User: The target is a DUF1330 domain-containing protein from a Flavobacteriales bacterium.

Target sequence: MKAFGIFDVLSIHDEEGMARYREQVVPVVERFGGRYVAVGGPLEPVEGAERPTFPVIIEFPDMDCARAWYGSAEYAELKDLRHRSAHTQAYFLQAII

Starting minibinder: DEDEDEDESDDSYEKQAKSHVRMIRVMMKRAAKKAKKNGNPEALKALKKVSKEIDKALKGFAKDGDLDAIAEAYRLLFLFLAELRRNADDDDDD

Predicted structure:
Amino acid sequence: MKAFGIFDVLSIHDEEGMARYREQVVPVVERFGGRYVAVGGPLEPVEGAERPTFPVIIEFPDMDCARAWYGSAEYAELKDLRHRSAHTQAYFLQAII
Amino acid sequence: DEDEDEDESDDSYEKQAKSHVRMIRVMMKRAAKKAKKNGNPEALKALKKVSKEIDKALKGFAKDGDLDAIAEAYRLLFLFLAELRRNADDDDDD
Repeated sequence: MKAFGIFDVLSIHDEEGMARYREQVVPVVERFGGRYVAVGGPLEPVEGAERPTFPVIIEFPDMDCARAWYGSAEYAELKDLRHRSAHTQAYFLQAII
Repeated sequence: DEDEDEDESDDSYEKQAKSHVRMIRVMMKRAAKKAKKNGNPEALKALKKVSKEIDKALKGFAKDGDLDAIAEAYRLLFLFLAELRRNADDDDDD
């Protein structure tokens, strides 16, 4: 069953660091079977008081691939760079089918 | 109580949105530098074309505060960079 990495990039305080992250992260995600399916929008709020700022959705073949990516040595340095460069929130979501 | 609303989400949200615009501009600058360094006039020409579309989208944000304009600009850049990466990988197949 597919899995989704659901990220929201709330703010960026080191634009150079985030740019380096963005240039390097896509091949790493793809190595673990991931595919970007949404990057920021367009976003149409339909209800609720909260809206994401810049949501990112990454599709993985399964939850194991998502976990392997996120915990990989290959991603570790990029993950640290992102944490130092931007305020983000994230979780994994498994598809029911 | 009632800090007036100057610490409200609108001001914070606008600052957040501007940080994404600045990051897009940094990515554009870095892409142009790489294309010049590699002596790749086709990539530089294509980047100039997509930069025009990105600038048009970002003018929508500056004029109306349209956050979808930021997402559109980033989507254009994201897809362009993905295509550049794919073309580089295809060259390795030869």

All structures and binding outcomes here are computed, not measured.

The first design makes Arg22→Ser and Arg75→Asp in the binder. Arg22 forms a salt bridge with target Glu15, while Arg75 grazes target Val39. What happens?

Expert: The pair is predicted to weaken binding sharply, so the starting design remains the running best. No reliable pose emerges. Serine cannot replace the salt bridge, which may contribute.

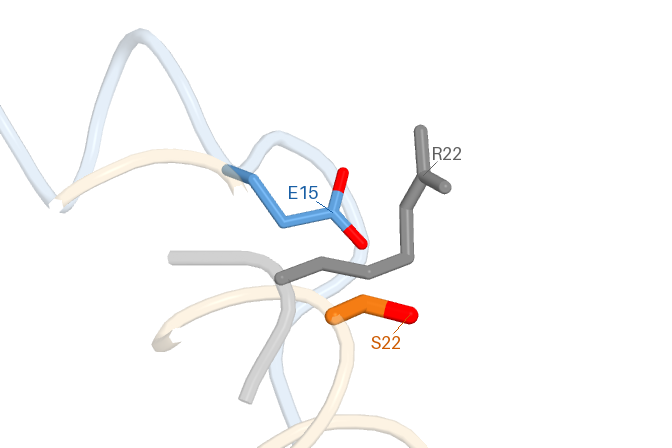
Binder Arg22→Ser beside target Glu15, with the old side chain gray, the new one orange and target residues blue. Only one of the repeated predictions is pictured each time, with dashes for its possible hydrogen bonds; the discussion ignores those that don't recur across predictions.

User: What about Ala71→Leu with Phe78→Leu? On the binder's third helix, Ala71 sits against target Gly40 and Gly41, and Phe78 against target Val26, Tyr36 and Val39.

Expert: This design underperforms in silico. Leu71 reaches target Gly40, Leu43 and Phe54, Leu78 keeps only Val39, and binder Asp68 loses its contacts. Extra bulk at 71 may displace the helix, while leucine covers less hydrophobic surface than phenylalanine.

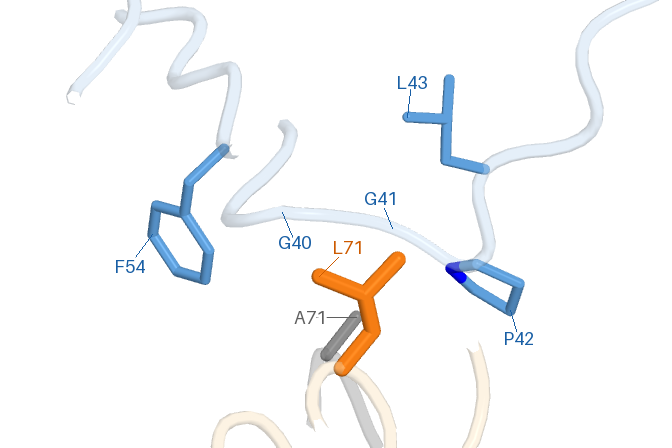
Ala71→Leu near target Gly40, Gly41, Leu43 and Phe54.

User: On the first helix, Ser19 hydrogen-bonds to the backbone of target Ile12, and Met23 lies among target Ile12, Glu15, Met18 and Arg22. How do Ser19→Leu and Met23→Ser fare?

Expert: They are strongly disfavored by the calculation, which cannot place the binder with confidence. Losing both a hydroxyl and a long hydrophobic side chain probably undermines this patch.

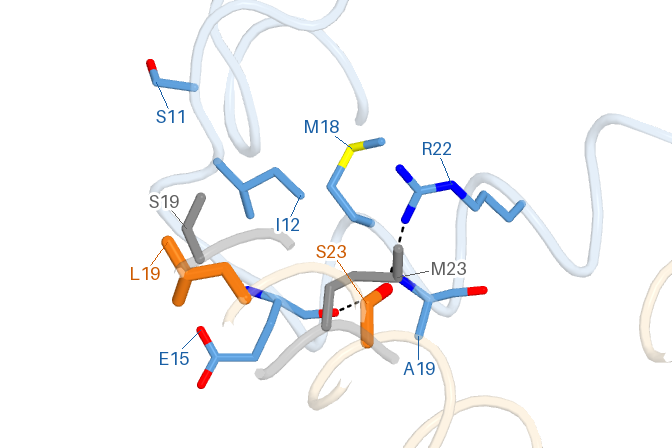
Met23→Ser and Ser19→Leu near target Ile12, Glu15, Met18 and Arg22.

User: Next come Arg30→Tyr and Leu67→Val. Arg30 forms salt bridges with target Glu16 and Glu23, and Leu67 brushes target Arg51.

Expert: These are expected to reduce affinity. Tyr30 hydrogen-bonds to target Glu16 and touches Ala19 and Glu23, while Val67 has no lasting contact. A neutral ring likely suits this acidic patch less than arginine does.

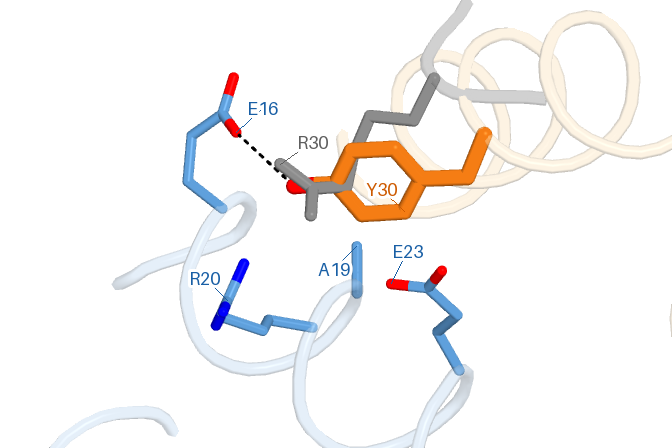
Arg30→Tyr near target Glu16, Ala19 and Glu23.

User: And Gln16→Met with Leu67→Glu? Gln16 touches target Ser11 and hydrogen-bonds to Thr53 and the Leu10 backbone; Leu67 skims target Arg51.

Expert: The mutations are predicted to weaken binding. Met16 touches only target Thr53, Glu67 stays marginal, and binder Tyr13 loses its contacts. Methionine cannot reproduce the amide's hydrogen bonds, a plausible cost.

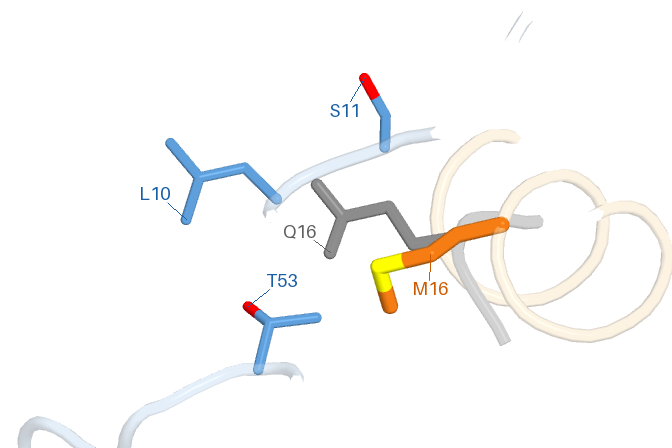
Gln16→Met near target Leu10, Ser11 and Thr53.

User: Consider Tyr13→Gln and Asp68→Asn. Tyr13 rests on target Arg51 and Thr53, while Asp68 touches target Pro42 and hydrogen-bonds to the Leu43 backbone.

Expert: This pair is favored by the calculation and becomes the running best. Gln13 makes no lasting contact, and binder Tyr74 loses a hydrogen bond to target Arg22. Asn68 keeps its backbone bond and now also nestles against Leu43. A neutral amide may suit that nonpolar loop, though neither mutation is tested alone.

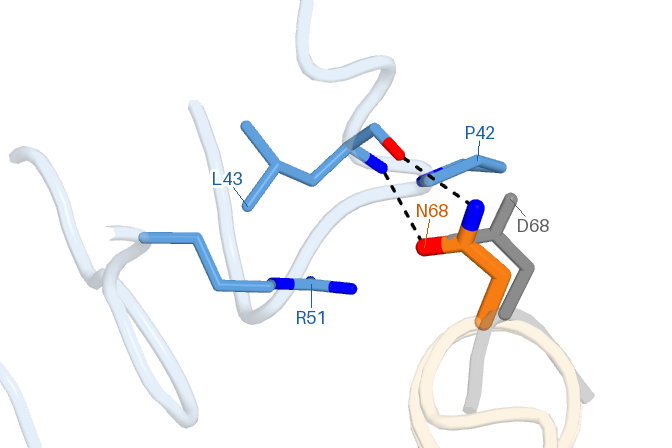
Asp68→Asn near target Pro42, Leu43 and Arg51.

User: On that background, what do Met23→Phe and Ala71→Gly do? Met23 fills the patch around target Ile12 and Met18, and Ala71 meets target Gly40 and Gly41.

Expert: The design underperforms badly in silico and yields no trustworthy pose. A rigid ring may fit less well than flexible methionine, and glycine tends to destabilize helices.

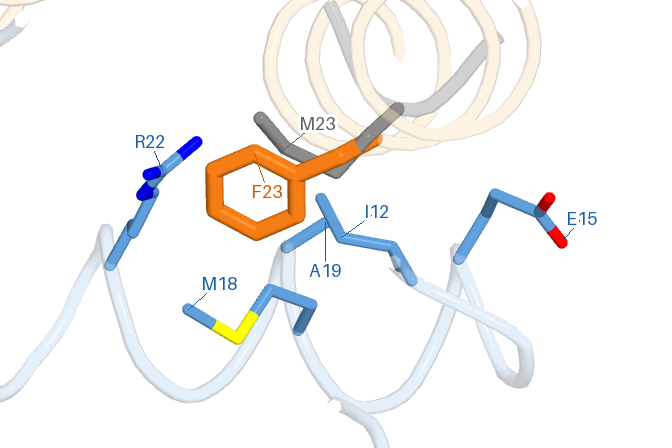
Met23→Phe, laid onto the earlier design's pose, near target Ile12, Glu15, Met18 and Arg22.

User: How about Arg22→Lys and Ala71→Ile, replacing the partner of target Glu15 and the methyl against target Gly40 and Gly41?

Expert: Affinity is expected to fall steeply, and the binder's placement is uncertain. Lysine keeps the charge but not arginine's geometry, and branched isoleucine may crowd the glycines. Either could be responsible.

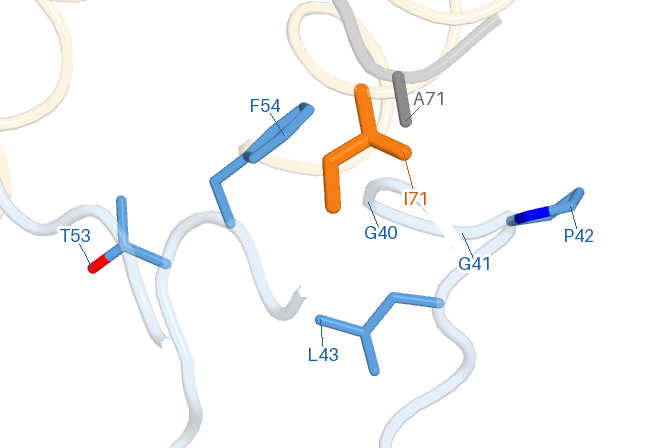
Ala71→Ile near target Gly40, Gly41, Leu43 and Phe54.

User: Take Gln16→Glu with Arg22→Met. Gln16 contacts target Leu10, Ser11 and Thr53, and Arg22 pairs with target Glu15.

Expert: Much weaker binding is predicted. Glu16 retains only target Ser11, and Met22 touches Glu15 without a salt bridge. Both the amide's hydrogen bond to Thr53 and the charge pair are gone, which probably explains the drop.

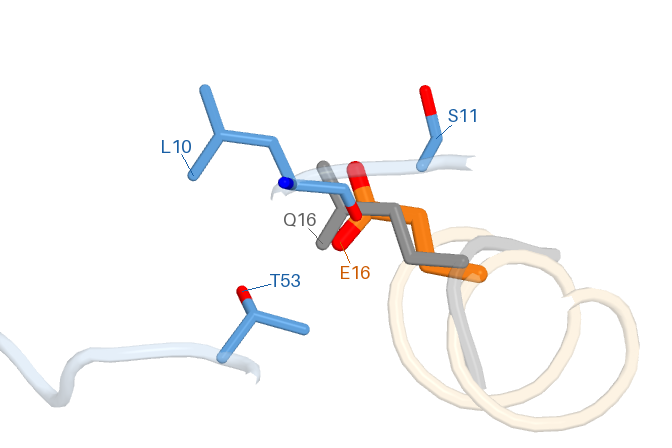
Gln16→Glu near target Leu10, Ser11 and Thr53.

User: What of Ser19→Leu and Asn68→Lys? The old residues hydrogen-bond to the target backbone at Ile12 and Leu43, respectively.

Expert: The calculation heavily disfavors them and finds no dependable arrangement. Both designs containing Leu19 behave this way, suggesting a need for something small and polar, though Lys68 may also hurt.

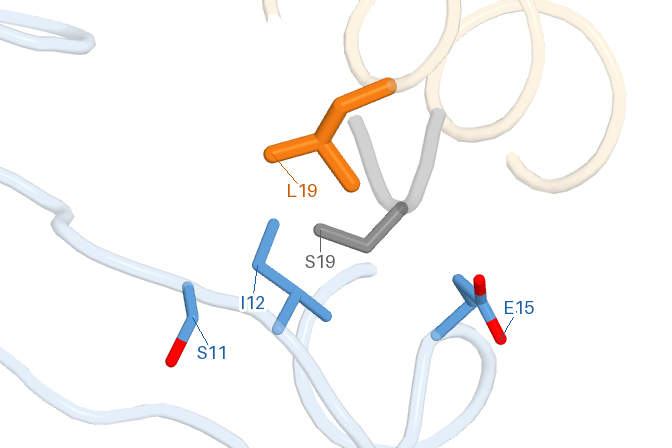
Ser19→Leu near target Ser11, Ile12 and Glu15.

User: Now Gln13→Tyr and Tyr74→Asp. Gln13 has no regular partner, while Tyr74 lies against target Arg22, Val39 and Phe54.

Expert: The pair is predicted to strengthen binding and is carried forward as the running best. The restored Tyr13 lightly touches target Arg51 and Thr53, and Asp74 forms a salt bridge with target Arg22. That charge pairing may outweigh the lost ring and the hydrogen bonds that binder Gln16 and His20 give up, but Tyr13 could share the credit.

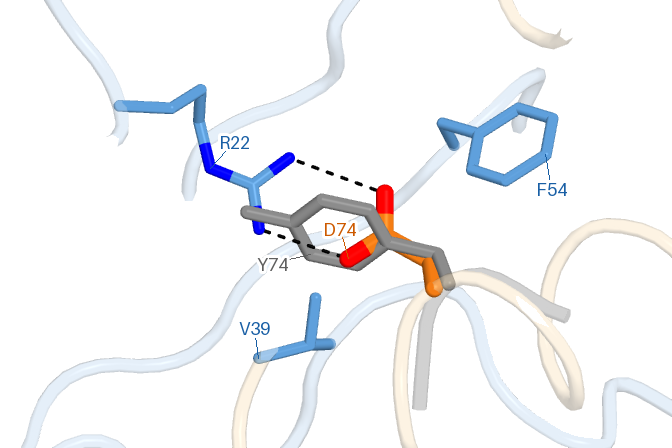
Tyr74→Asp near target Arg22, Val39 and Phe54.

User: Neither Asp1, at the binder's tip, nor Ser12, on its first helix, keeps contact with the target. What about Asp1→Ser and Ser12→Tyr?

Expert: This design outperforms the running best in silico and replaces it. Ser1 stays unengaged, but Tyr12 hydrogen-bonds to the backbone of target Leu10. Tyrosine's longer reach is the likelier explanation, although the two mutations are not separated.

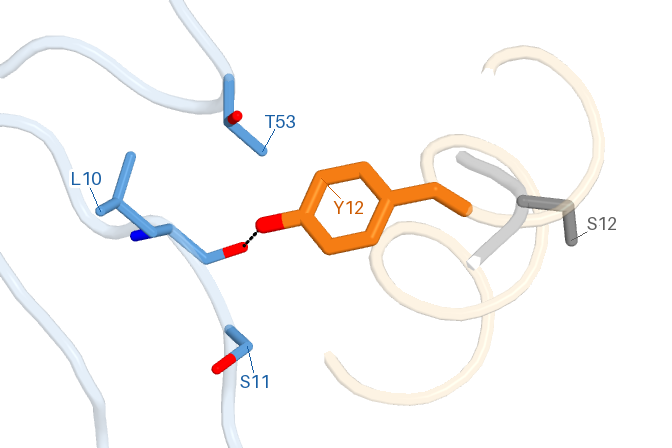
Ser12→Tyr near target Leu10, Ser11 and Thr53.

User: Suppose Met23→Phe comes with Arg85→Leu. Met23 now also touches target Ala19, and Arg85 lies along target Val26 and Pro27.

Expert: Reduced affinity is expected. Phe23 keeps methionine's partners, but binder Val26 shifts from target Ala19 to Glu15, and Leu85 only grazes target Glu23. The ring may nudge the helix, and leucine seems too short to replace arginine.

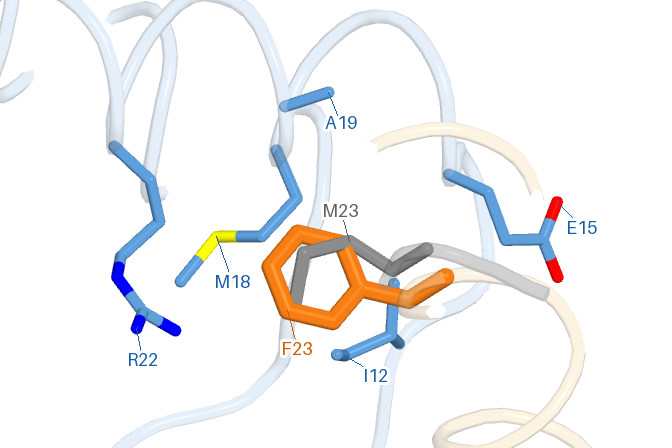
Met23→Phe near target Ile12, Met18, Ala19 and Arg22.

User: And Met23→Phe with Ala71→Gly on this running best, again altering the contacts around target Met18 and Gly40?

Expert: The combination is predicted to weaken binding greatly. Phe23 keeps the same neighbors, binder Val26 shifts as before, and Gly71 only skims target Val39 to Gly41 and Phe54. Losing the methyl may loosen the fit, though the contacts hardly explain so large a drop.

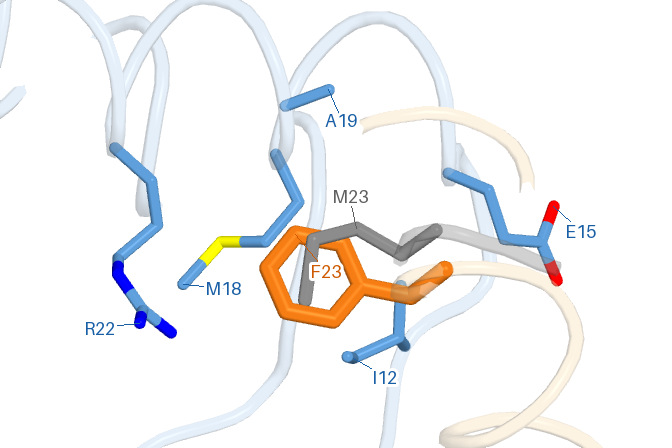
Met23→Phe among target Ile12, Glu15, Met18 and Arg22.

User: What if Ala71→Gly accompanies His20→Gln? His20 touches target Ile12 and Phe54, and Ala71 the two target glycines.

Expert: That is disfavored by the calculation. Gln20 keeps Phe54 but loses Ile12, and Gly71 makes only faint contact with the target loop. Both mutations appear to thin the packing.

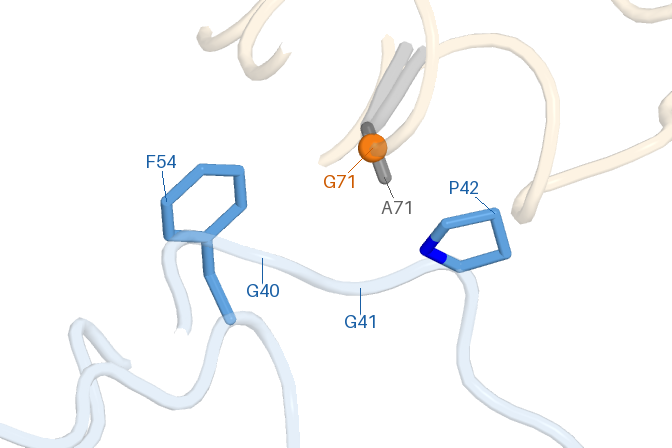
Ala71→Gly near target Gly40, Gly41, Pro42 and Phe54.

User: How do Ser9→Arg and Arg75→Ala compare? Neither old residue has a persistent target contact.

Expert: They underperform in silico. Arg9 just brushes target Ala49, and Ala75 stays unengaged. The contacts do not account for this result.

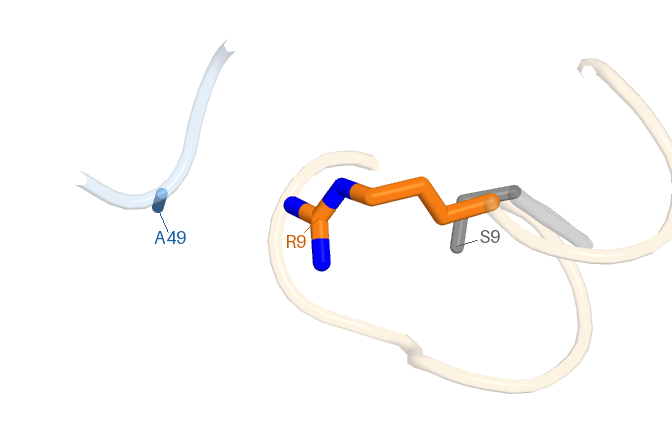
Ser9→Arg near target Ala49.

User: Next are Leu67→Thr and Asp74→Ser. Leu67 grazes target Arg51, while Asp74 pairs with target Arg22 and touches Phe54.

Expert: A large loss of affinity is expected. Thr67 has no stable contact, and Ser74 keeps Phe54 but loses the salt bridge. This fits a role for negative charge at 74, although every design replacing Leu67 also fares worse.

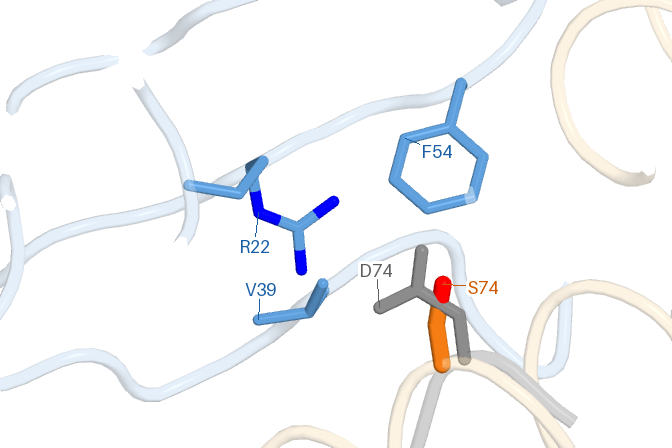
Asp74→Ser near target Arg22, Val39 and Phe54.

User: What about Phe78→Tyr and Arg85→Gln? Phe78 covers target Val26, Tyr36 and Val39, and Arg85 meets target Val26 and Pro27.

Expert: Binding is predicted to weaken. Tyr78 loses Val39, and Gln85 loses touch with the target. A hydroxyl may sit poorly in this hydrophobic patch, and glutamine probably lacks the reach.

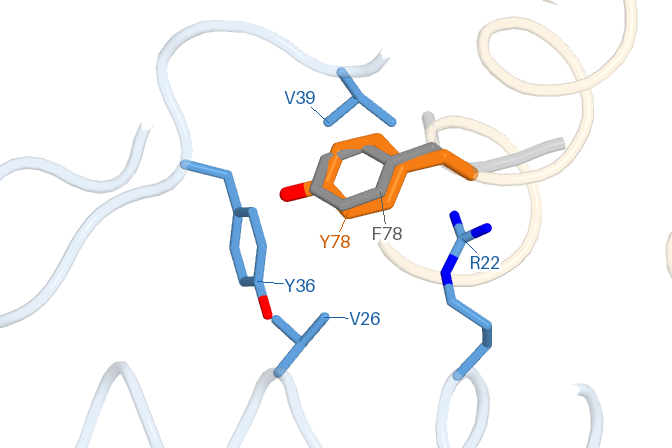
Phe78→Tyr near target Val26, Tyr36 and Val39.

User: And Met23→Ser with Ala71→Arg? Met23 spans target Ile12, Glu15, Met18, Ala19 and Arg22, while Ala71 faces target Gly40 and Gly41.

Expert: The calculation disfavors this design. Ser23 retains only Ile12 and Glu15. Arg71 adds target Leu43 and Phe54 and hydrogen-bonds to the Gly41 and Thr53 backbones, but binder Tyr12 and Tyr13 lose their hydrogen bonds. The gains apparently fail to offset those losses and methionine's packing.

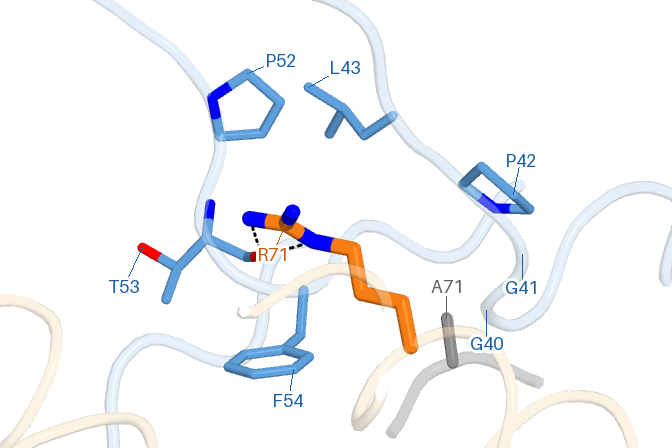
Ala71→Arg near target Gly41, Leu43, Thr53 and Phe54.

User: Which design is best overall?

Expert: The one carrying Asp1→Ser, Ser12→Tyr, Asp68→Asn and Tyr74→Asp, with Tyr13 restored. It far outperforms the start in silico, with a confidently predicted interface.

Final sequence: SEDEDEDESDDYYEKQAKSHVRMIRVMMKRAAKKAKKNGNPEALKALKKVSKEIDKALKGFAKDGDLNAIAEADRLLFLFLAELRRNADDDDDD

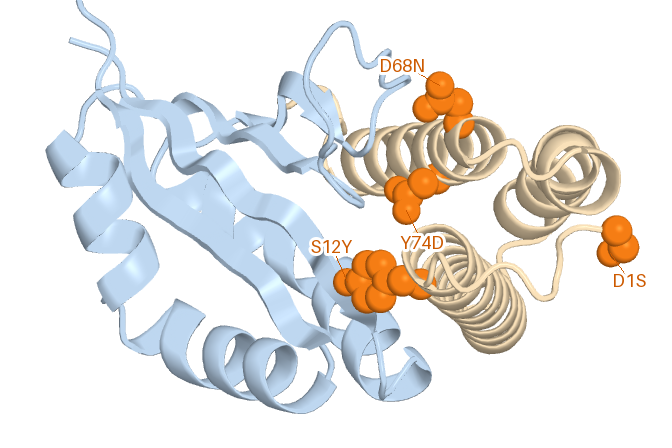
The final complex, with the target pale blue, the binder pale orange and side chains that differ from the start as orange spheres.

User: What does this target want from a binder?

Expert: Mutations come in pairs, so individual preferences are inferences. On the binder's first helix, the predictions favor Tyr12 and Ser19 hydrogen-bonding to the target backbone at Leu10 and Ile12, a neutral amide at 16, His20 against target Ile12 and Phe54, and flexible, hydrophobic Met23 beside target Met18. Arginines at 22 and 30 match target Glu15 and Glu23.

On the third helix, they favor Asn68 at the target's Leu43 backbone, small Ala71 against its glycines, acidic Asp74 opposite its Arg22, aromatic Phe78 on its Val26, Tyr36 and Val39, and long Arg85 reaching its Pro27.

The predictions argue against giving up those salt bridges, putting leucine at 19, swapping Met23 for a ring or a short side chain, replacing Phe78 with leucine or tyrosine, and making position 71 either bulkier or glycine.